The target is an avirulence (Avh) protein from Phytophthora megakarya, or possibly one domain of it. Its binding site is a largely helical surface that mixes exposed hydrophobic side chains with positively charged ones.

Target sequence: MFSAILSYLKKIKRFFQSRENVELQSWLKARLSTDDVFKILQLDEAGDKLLSNPNLKRWAAFVEKKIGNPPELMMVMKLRTHYDDATLARMFEFGTKTKGTRKMAKKLQDAQFVRWFLDGKWPNEIIDDVFKVPLGASWTKTDDVQPIWAKYSKYFEKYKPNWRDLQ

Starting minibinder, 85 residues: MSEEELEAVAKHLGGNPAGREAIEEVLEEIERHFPDPRAARPILLAALRKILENSDDPDADDIVTYLAAILQQALFEARAEERRR

Predicted starting complex, target first:
């Protein structure tokens, strides 16, 4: 009675999980790259709707299974071959302010900061290297570049605590 | 891990200079800060085995870069933690 109902519910749940697992296993068995699956999911065509695209989470699941956990650093490595860093940085910052994209955007933003830090980029270097702000142009009062710089500066200070004295 | 396996990893990393440098930097830092490798050695060996097992994969170079970055981030975090004591 109770056992039979529980067995039936487990079969239904397993069926939905099995369909998603079959898709991932099919891609893994075909030895598709993370970029191949990105393109199959049409994420290279998502544009400014990348973070709200439901296929982004499907791609993240593939990257986690094939590459490792957490997947976001690998995702950023691949995303920056399809979108420039400034576009990604603005997209991630905007996404942190949107309820449906907040968690994924924060993880990707943090992974982008890791990539910038390991690439040896100091906070003021992202202004011209990433955002291409012309010399003498104002960015300190912007609602996009300034918040990103401030967040990266806080991340950077964790590992380089006297960085303002050296810059 | 056998000498033959280590040679195979080194040969694969020779084709990815940036990934090789990142892995070598992590190894040197582990030796400098953690002279007893008992805690770090299994994690490092697992990373090297993943690199070797996937050397023919189309993501092979990206796997090296990913693992190097994860290890480098862990070292930066450990150094920051030491500084706070």
């Amino acid at each position: 009675m109770f056992s039979a109902i529980l067995s039936y519910l487990k079969k239904i749940k397993r069926f939905f999980q099995s369909r998603e697992n079959v898709e991932l296993q099919s891609w893994l068995k075909a030895r598709l790259s993370t970029d191949d699956v990105f393109k199959i999911l049409q994420l290279d065509e998502a544009g400014d709707k990348l973070l709200s695209n439901p296929n982004l989470k499907r791609w993240a699941a593939f990257v986690e299974k094939k590459i490792g956990n957490p997947p976001e650093l690998m995702m950023v490595m691949k995303l920056r071959t399809h979108y420039d860093d400034a576009t990604l940085a603005r997209m991630f910052e905007f996404g942190t302010k949107t309820k449906g994209t907040r968690k994924m955007a924060k993880k990707l933003q943090d992974a982008q900061f890791v990539r910038w830090f390991l690439d040896g980029k100091w906070p003021n270097e992202i202004i011209d290297d990433v955002f291409k702000v012309p010399l003498g142009a104002s960015w300190t009062k912007t609602d996009d570049v300034q918040p990103i710089w401030a967040k990266y500066s806080k991340y950077f200070e964790k590992y380089k605590p006297n960085w303002r004295d050296l810059q | 891990m056998s000498e033959e396996e280590l040679e195979a990893v080194a040969k694969h990393l020779g084709g990815n200079p940036a990934g090789r440098e990142a892995i070598e930097e992590v190894l040197e830092e582990i030796e400098r800060h953690f002279p007893d490798p008992r805690a770090a050695r299994p994690i490092l060996l697992a990373a090297l085995r993943k690199i070797l097992e996937n050397s023919d994969d189309p993501d092979a170079d990206d796997i090296v870069t990913y693992l190097a970055a994860i290890l480098q981030q862990a070292l930066f975090e450990a150094r920051a933690e030491e500084r706070r004591r």

All structures here, and all verdicts on whether a change strengthens, weakens or maintains binding, come from computation rather than measurement. Each trial alters the best design so far, called the incumbent, and is compared with it.

Q: The binder's Arg38, in helix 3, makes no lasting contact with the target. What does changing arginine 38 to tryptophan do?

A: The variant is predicted to bind more tightly and becomes the incumbent. Trp38 lies against the target's Phe117, Leu118, Gly120, Trp122, Phe156 and Lys160, and hydrogen-bonds to the Phe117 backbone. A large ring probably suits this hydrophobic patch better than a charge does. Binder helix 1 also engages: Glu4 meets the target's Asn69, while Lys11 and His12 hydrogen-bond to the target backbone at Lys65 and Ile67, respectively.

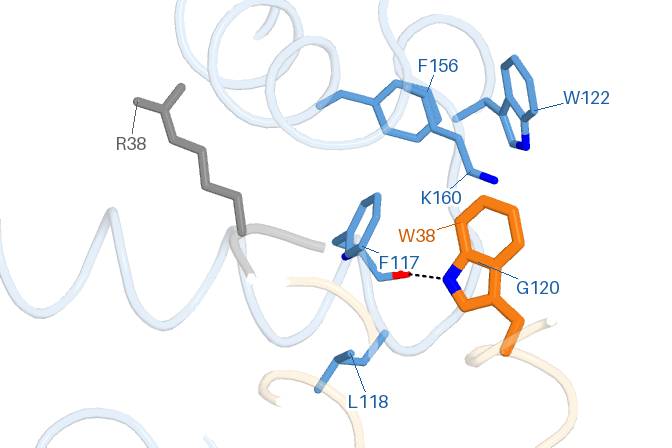
Arginine 38 (gray, old binder overlaid on the new pose) to tryptophan (orange), with target residues including Phe117, Leu118 and Trp122 in blue. The close-ups each come from a single predicted structure, whose polar contacts are dashed; the description keeps to bonds found in a majority of the models.

Q: In a binder loop, Pro58 rests on the target's Ser33. What follows from proline 58 to leucine?

A: A large predicted loss. The variant cannot be placed on the target with confidence, so its contacts are unknown. Proline's rigidity may hold this loop in shape.

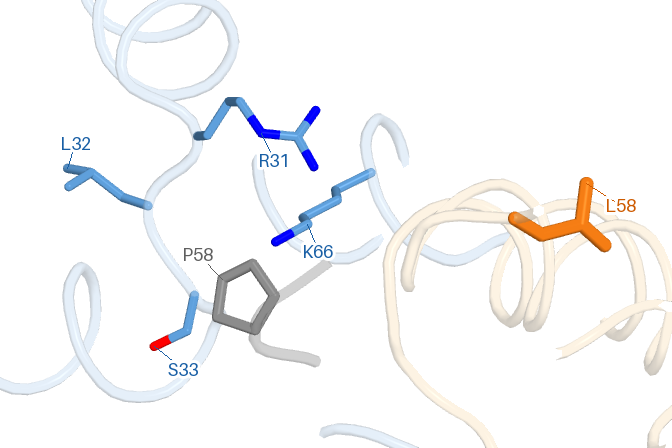
Proline 58 to leucine, with the variant overlaid on the earlier pose near the target's Ser33 and Lys66.

Q: Ile63, in binder helix 4, sits against the target's Ile67. How does isoleucine 63 to leucine fare?

A: Predicted affinity is lower. Leu63 only grazes the target's Ile67 and Met74, and the helix 1 contacts gained earlier disappear. Both side chains are hydrophobic, so the difference is probably one of shape.

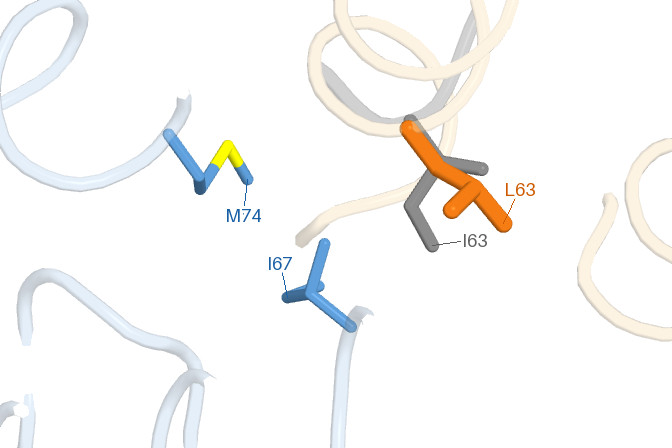
Isoleucine 63 to leucine, beside the target's Ile67 and Met74.

Q: The binder's Trp38 covers the target's Phe117 patch, while Thr65 and Gln72 in helix 4 touch the target's Met77 and Leu118, respectively. What comes of combining tryptophan 38 to isoleucine, threonine 65 to glutamate and glutamine 72 to methionine?

A: The combination is computed to be favorable, and all three changes pass into the new incumbent. Ile38 retains only the Phe117 contact, Glu65 and Met72 keep their predecessors' partners, and the binder's Asp36 gains a salt bridge to the target's Lys160. Methionine may suit the greasy Leu118, and extra negative charge may suit this basic surface, but no single change can be credited.

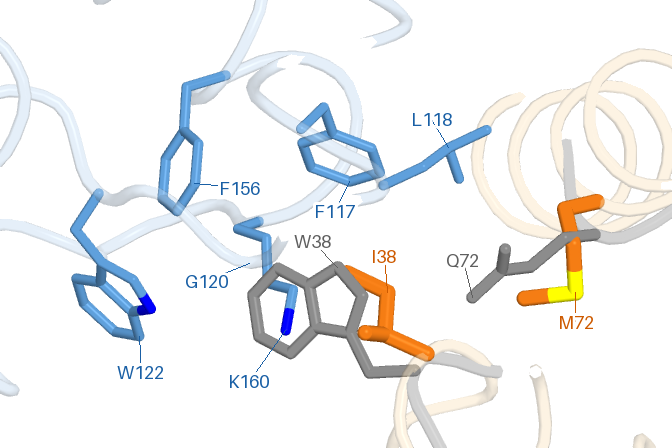
Tryptophan 38 to isoleucine and glutamine 72 to methionine, near the target's Phe117, Leu118 and Lys160.

Q: Asp56, in a binder loop, forms a salt bridge with the target's Arg31. What happens with aspartate 56 to arginine?

A: Predicted binding is about the same, and the incumbent stays. Arg56 finds no stable partner, and the binder's Glu77 loses its salt bridge to the target's Lys158. Neither ion pair seems essential.

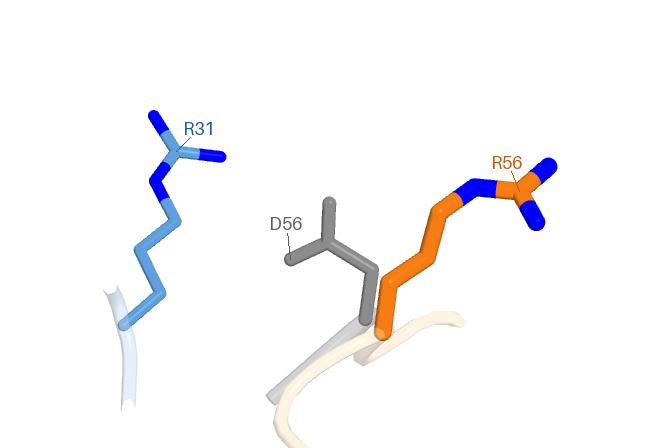
Aspartate 56 to arginine, near the target's Arg31.

Q: Phe76, in binder helix 4, nestles against the target's Phe117 and Tyr159. What is the effect of phenylalanine 76 to leucine?

A: The change is computed to be neutral and is not kept. Leu76 reaches both target rings, suggesting that a nonaromatic hydrophobic side chain can do this job.

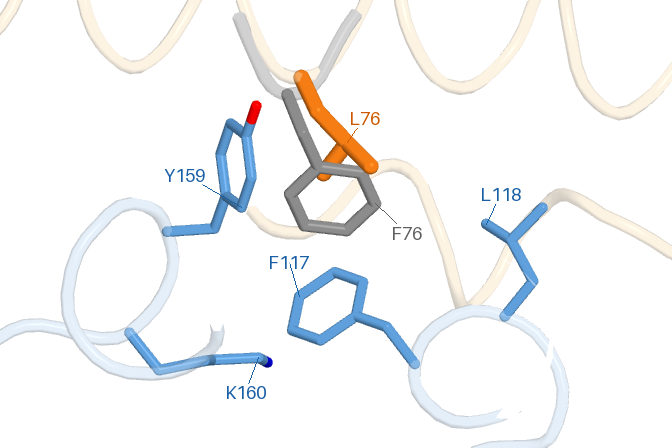
Phenylalanine 76 to leucine, beside the target's Phe117 and Tyr159.

Q: The binder's Ala8 skims the target's Gly68 and Asn69, its Arg41 lies near the target's like-charged Arg115, and its Met72 touches the target's Leu118. What results from alanine 8 to valine, arginine 41 to lysine and methionine 72 to glutamine?

A: This design is predicted to bind more weakly. Val8 settles against Gly68, Lys41 leaves the like charges close together, and Gln72 still meets Leu118. The binder's Asp36 and Ile38 lose their holds on the target's Lys160 and Phe117, which may explain the result, though the responsible change is unclear.

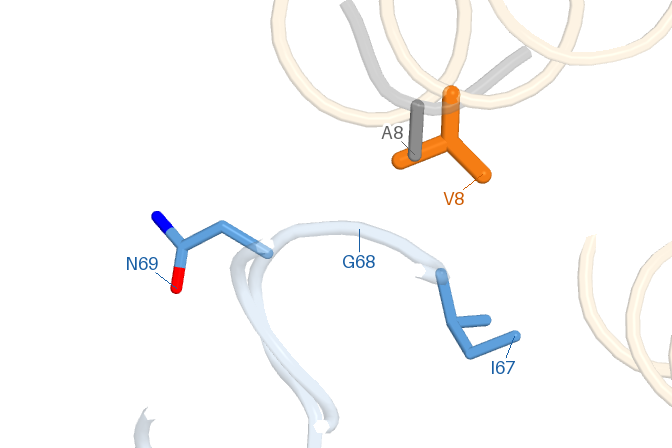
Alanine 8 to valine, near the target's Ile67, Gly68 and Asn69.

Q: Gln73, in binder helix 4, leans on the target's Val114. How does glutamine 73 to asparagine compare?

A: Predicted affinity holds steady, and the incumbent remains. The shorter Asn73 only brushes the target's Val114, Tyr155 and Tyr159, so close packing here probably contributes little.

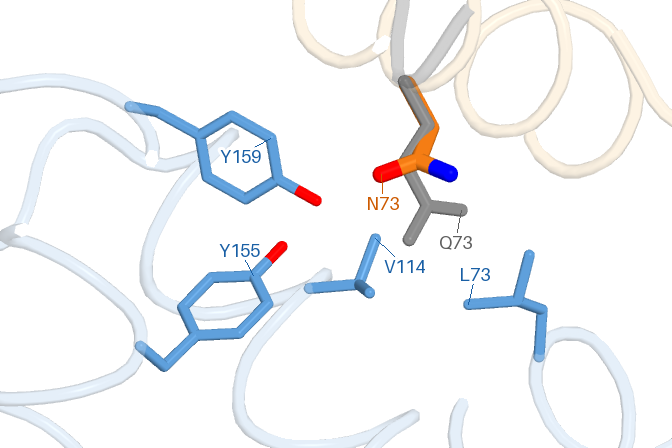
Glutamine 73 to asparagine, near the target's Val114, Tyr155 and Tyr159.

Q: The binder's Glu5 lightly touches the target's Asn69 and Pro70, its Ile63 meets the target's Ile67, and its Phe76 meets the target's Phe117 and Tyr159. What about glutamate 5 to arginine, isoleucine 63 to aspartate and phenylalanine 76 to tryptophan together?

A: Predicted affinity is much lower. Arg5 has no regular partner, Asp63 abandons Ile67, and Trp76 keeps both rings while adding the target's Lys160. A charge in the hydrophobic spot at 63 is a plausible culprit, but this trial does not isolate it.

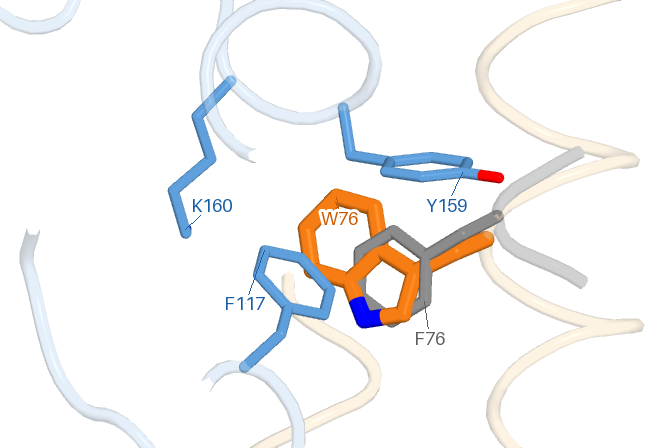
Phenylalanine 76 to tryptophan, beside the target's Phe117, Tyr159 and Lys160.

Q: The binder's Lys11 hydrogen-bonds to the target's Lys65 backbone and touches its Ile67, while the binder's Ile38 and Phe76 share the target's Phe117. What is the outcome of lysine 11 to glutamate, isoleucine 38 to arginine and phenylalanine 76 to glutamine?

A: The set is computed to be strongly unfavorable. Glu11 and Arg38 fall out of contact, while Gln76 offers the target's Phe117 and Tyr159 a polar neighbor. Losing hydrophobic cover and a helix 1 anchor may both contribute.

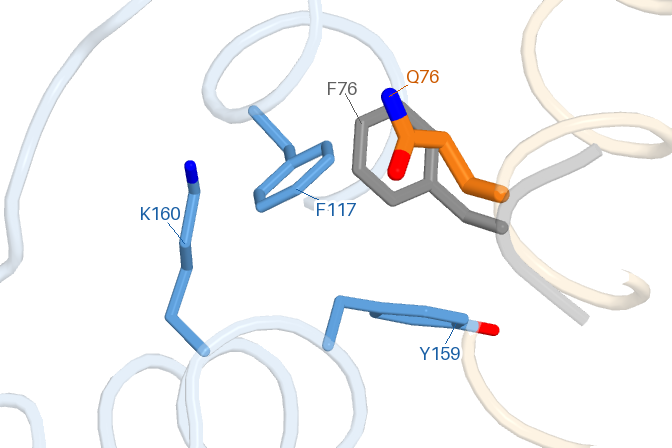
Phenylalanine 76 to glutamine, beside the target's Phe117 and Tyr159.

Q: Returning to the binder's Gln73, against the target's Val114, what does glutamine 73 to lysine bring?

A: No appreciable predicted gain or loss, so glutamine stays. Lys73 still touches Val114, presumably through its hydrocarbon stem, and the binder's Glu77 again parts from the target's Lys158 at little apparent cost.

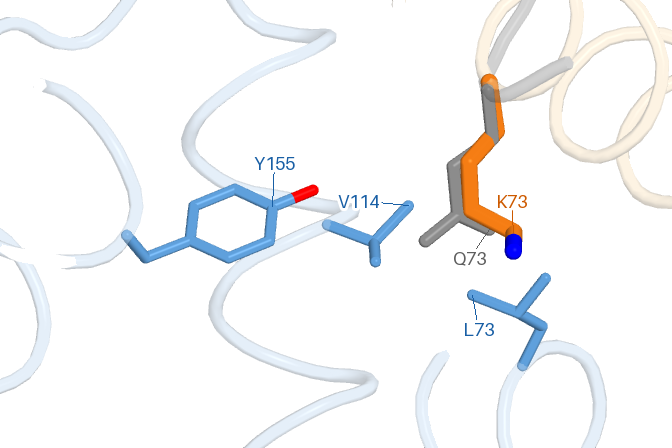
Glutamine 73 to lysine, near the target's Leu73, Val114 and Tyr155.

Q: Asp36, in a binder loop, pairs with the target's Lys160. What happens on changing aspartate 36 to tyrosine?

A: The variant is predicted to bind far more weakly. Tyr36 makes no sustained contact, and the distant binder residues Glu4, Lys11 and His12 lose interactions too. Earlier designs managed without this salt bridge, so the cost may also reflect a change in how the binder sits.

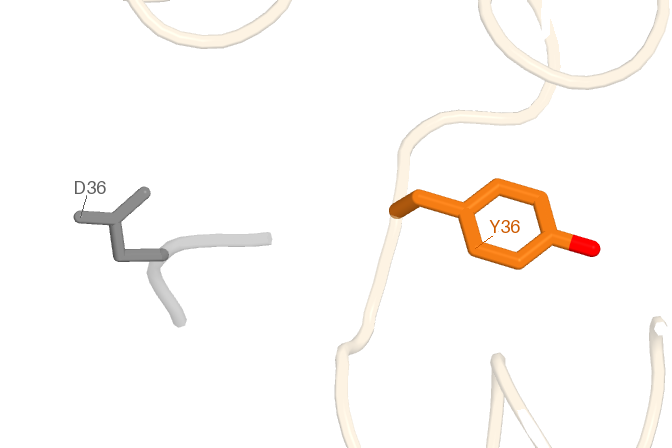
Aspartate 36 to tyrosine, with the old binder overlaid on the new pose and no target residue close enough to draw.

Q: The binder's Ala8 lies loosely by the target's Gly68 and Asn69, its His12 touches and hydrogen-bonds to the target's Ile67, and its Ile38 meets the target's Phe117. How do alanine 8 to leucine, histidine 12 to methionine and isoleucine 38 to phenylalanine fare together?

A: They bring a predicted loss, and the binder shifts position. Phe38 reaches the target's Phe117 and Leu118, but Leu8 and Met12 make only glancing contact, and the binder's Asp36 salt bridge breaks. Methionine cannot replace histidine's hydrogen bond, which may be part of the cause.

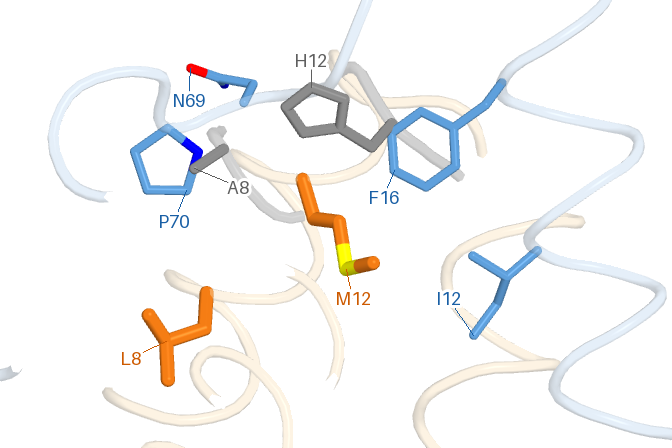
Histidine 12 to methionine and alanine 8 to leucine, with the old binder overlaid on the new pose, near the target's Ile12, Phe16, Asn69 and Pro70.

Q: Glu4, in binder helix 1, touches and hydrogen-bonds to the target's Asn69. What does glutamate 4 to glutamine do?

A: Computed binding is essentially unchanged, and the incumbent stands. Gln4 stays against Asn69 without the hydrogen bond, so that bond and the charge appear dispensable.

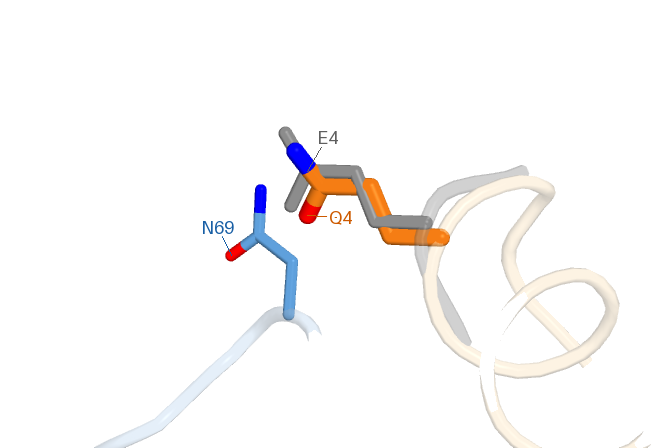
Glutamate 4 to glutamine, beside the target's Asn69.

Q: Asp59, in a binder loop, contacts the target's Ser33 and Ile67, hydrogen-bonds to its Thr34 side chain and backbone, and pairs with its Lys66. What follows from aspartate 59 to glutamate?

A: The change is computed to be unfavorable. Glu59 keeps the polar bonds and adds a salt bridge to the target's Lys78, but it leaves Ile67, and the binder's Pro58 comes away from Ser33. The longer side chain probably spoils a snug fit.

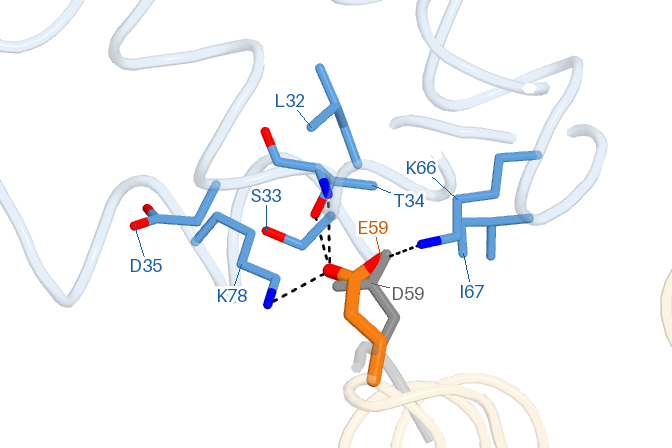
Aspartate 59 to glutamate, among the target's Ser33, Thr34, Lys66, Ile67 and Lys78.

Q: In binder helix 4, Tyr66 lies among the target's Ile67, Leu73 and Met74 and hydrogen-bonds to its Pro70 backbone. The binder's Gln73 touches the target's Val114, and its Glu77 bonds to the target's Lys158 and Tyr159. What comes of tyrosine 66 to isoleucine, glutamine 73 to isoleucine and glutamate 77 to glutamine?

A: The predicted loss is large. Ile66 touches the target's Leu73, Met74 and Met77 but gives up Ile67 and the hydrogen bond. Ile73 adds the target's Leu118, while Gln77 keeps only packing against Tyr159. Since position 73 and the Lys158 salt bridge have seemed forgiving, Tyr66 is the leading suspect, though it is not tested alone.

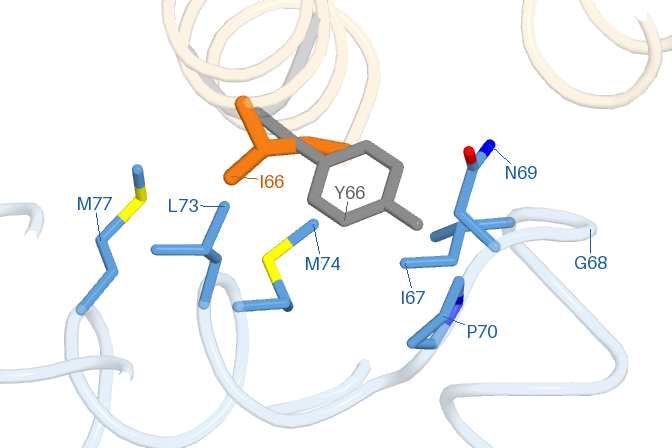
Tyrosine 66 to isoleucine, among the target's Ile67, Pro70, Leu73, Met74 and Met77.

Q: The binder's loop residue Asp57 forms a salt bridge with the target's Lys66. How does aspartate 57 to proline compare?

A: Predicted affinity drops sharply. Pro57 has no persistent partner, and its binder neighbors Asp56 and Pro58 lose the target's Arg31 and Ser33. Proline removes the charge and may also distort the loop.

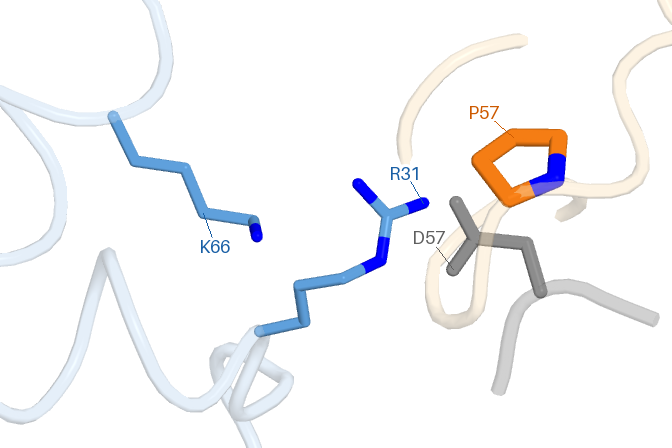
Aspartate 57 to proline, near the target's Arg31 and Lys66.

Q: Back at the binder's Asp56, paired with the target's Arg31, what does aspartate 56 to glutamate do?

A: It is computed to make little difference and is not adopted. Glu56 loses the salt bridge despite keeping the charge, again suggesting that this pairing is optional.

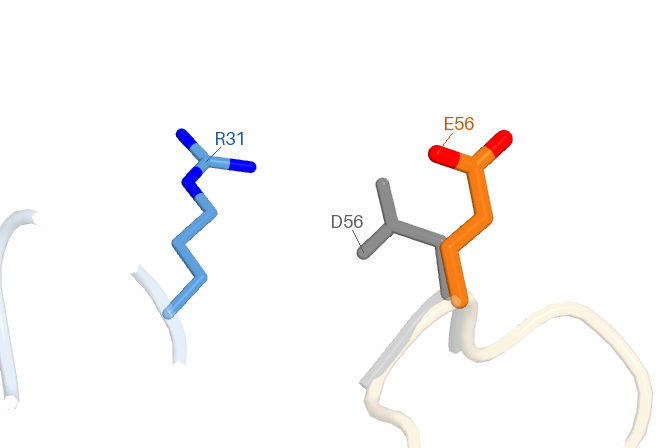
Aspartate 56 to glutamate, near the target's Arg31.

The best design overall comes from the fourth trial and differs from the start by arginine 38 to isoleucine, threonine 65 to glutamate and glutamine 72 to methionine. It is predicted to bind far more tightly than the start, with a confidently modelled interface.

Final sequence: MSEEELEAVAKHLGGNPAGREAIEEVLEEIERHFPDPIAARPILLAALRKILENSDDPDADDIVEYLAAILMQALFEARAEERRR

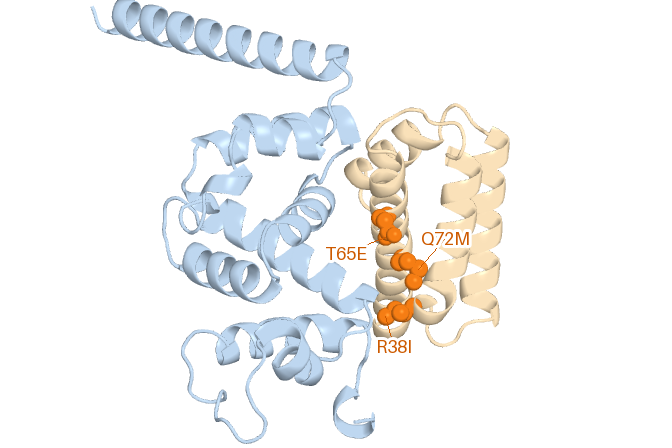
The final complex, with the target pale blue, the binder pale orange and side chains that differ from the start as orange spheres.

The predictions favor hydrophobic binder residues at 38 and 76, and possibly 72, covering the target's Phe117, Leu118 and Tyr159. Around the target's Ile67, they favor isoleucine at binder position 63 and probably Tyr66, Lys11 and His12, whose side chains can both pack and hydrogen-bond to exposed backbone. They also favor binder aspartates at 36, facing the target's Lys160, and at 57 and 59, facing its Lys66, with Pro58 between the latter pair. Binder positions 4, 56 and 73 tolerate the polar replacements tried singly. The predictions argue against reshaping the binder's 57 to 59 loop, placing tyrosine at 36, putting charges on the hydrophobic patches, or loosening helix 1 from the target.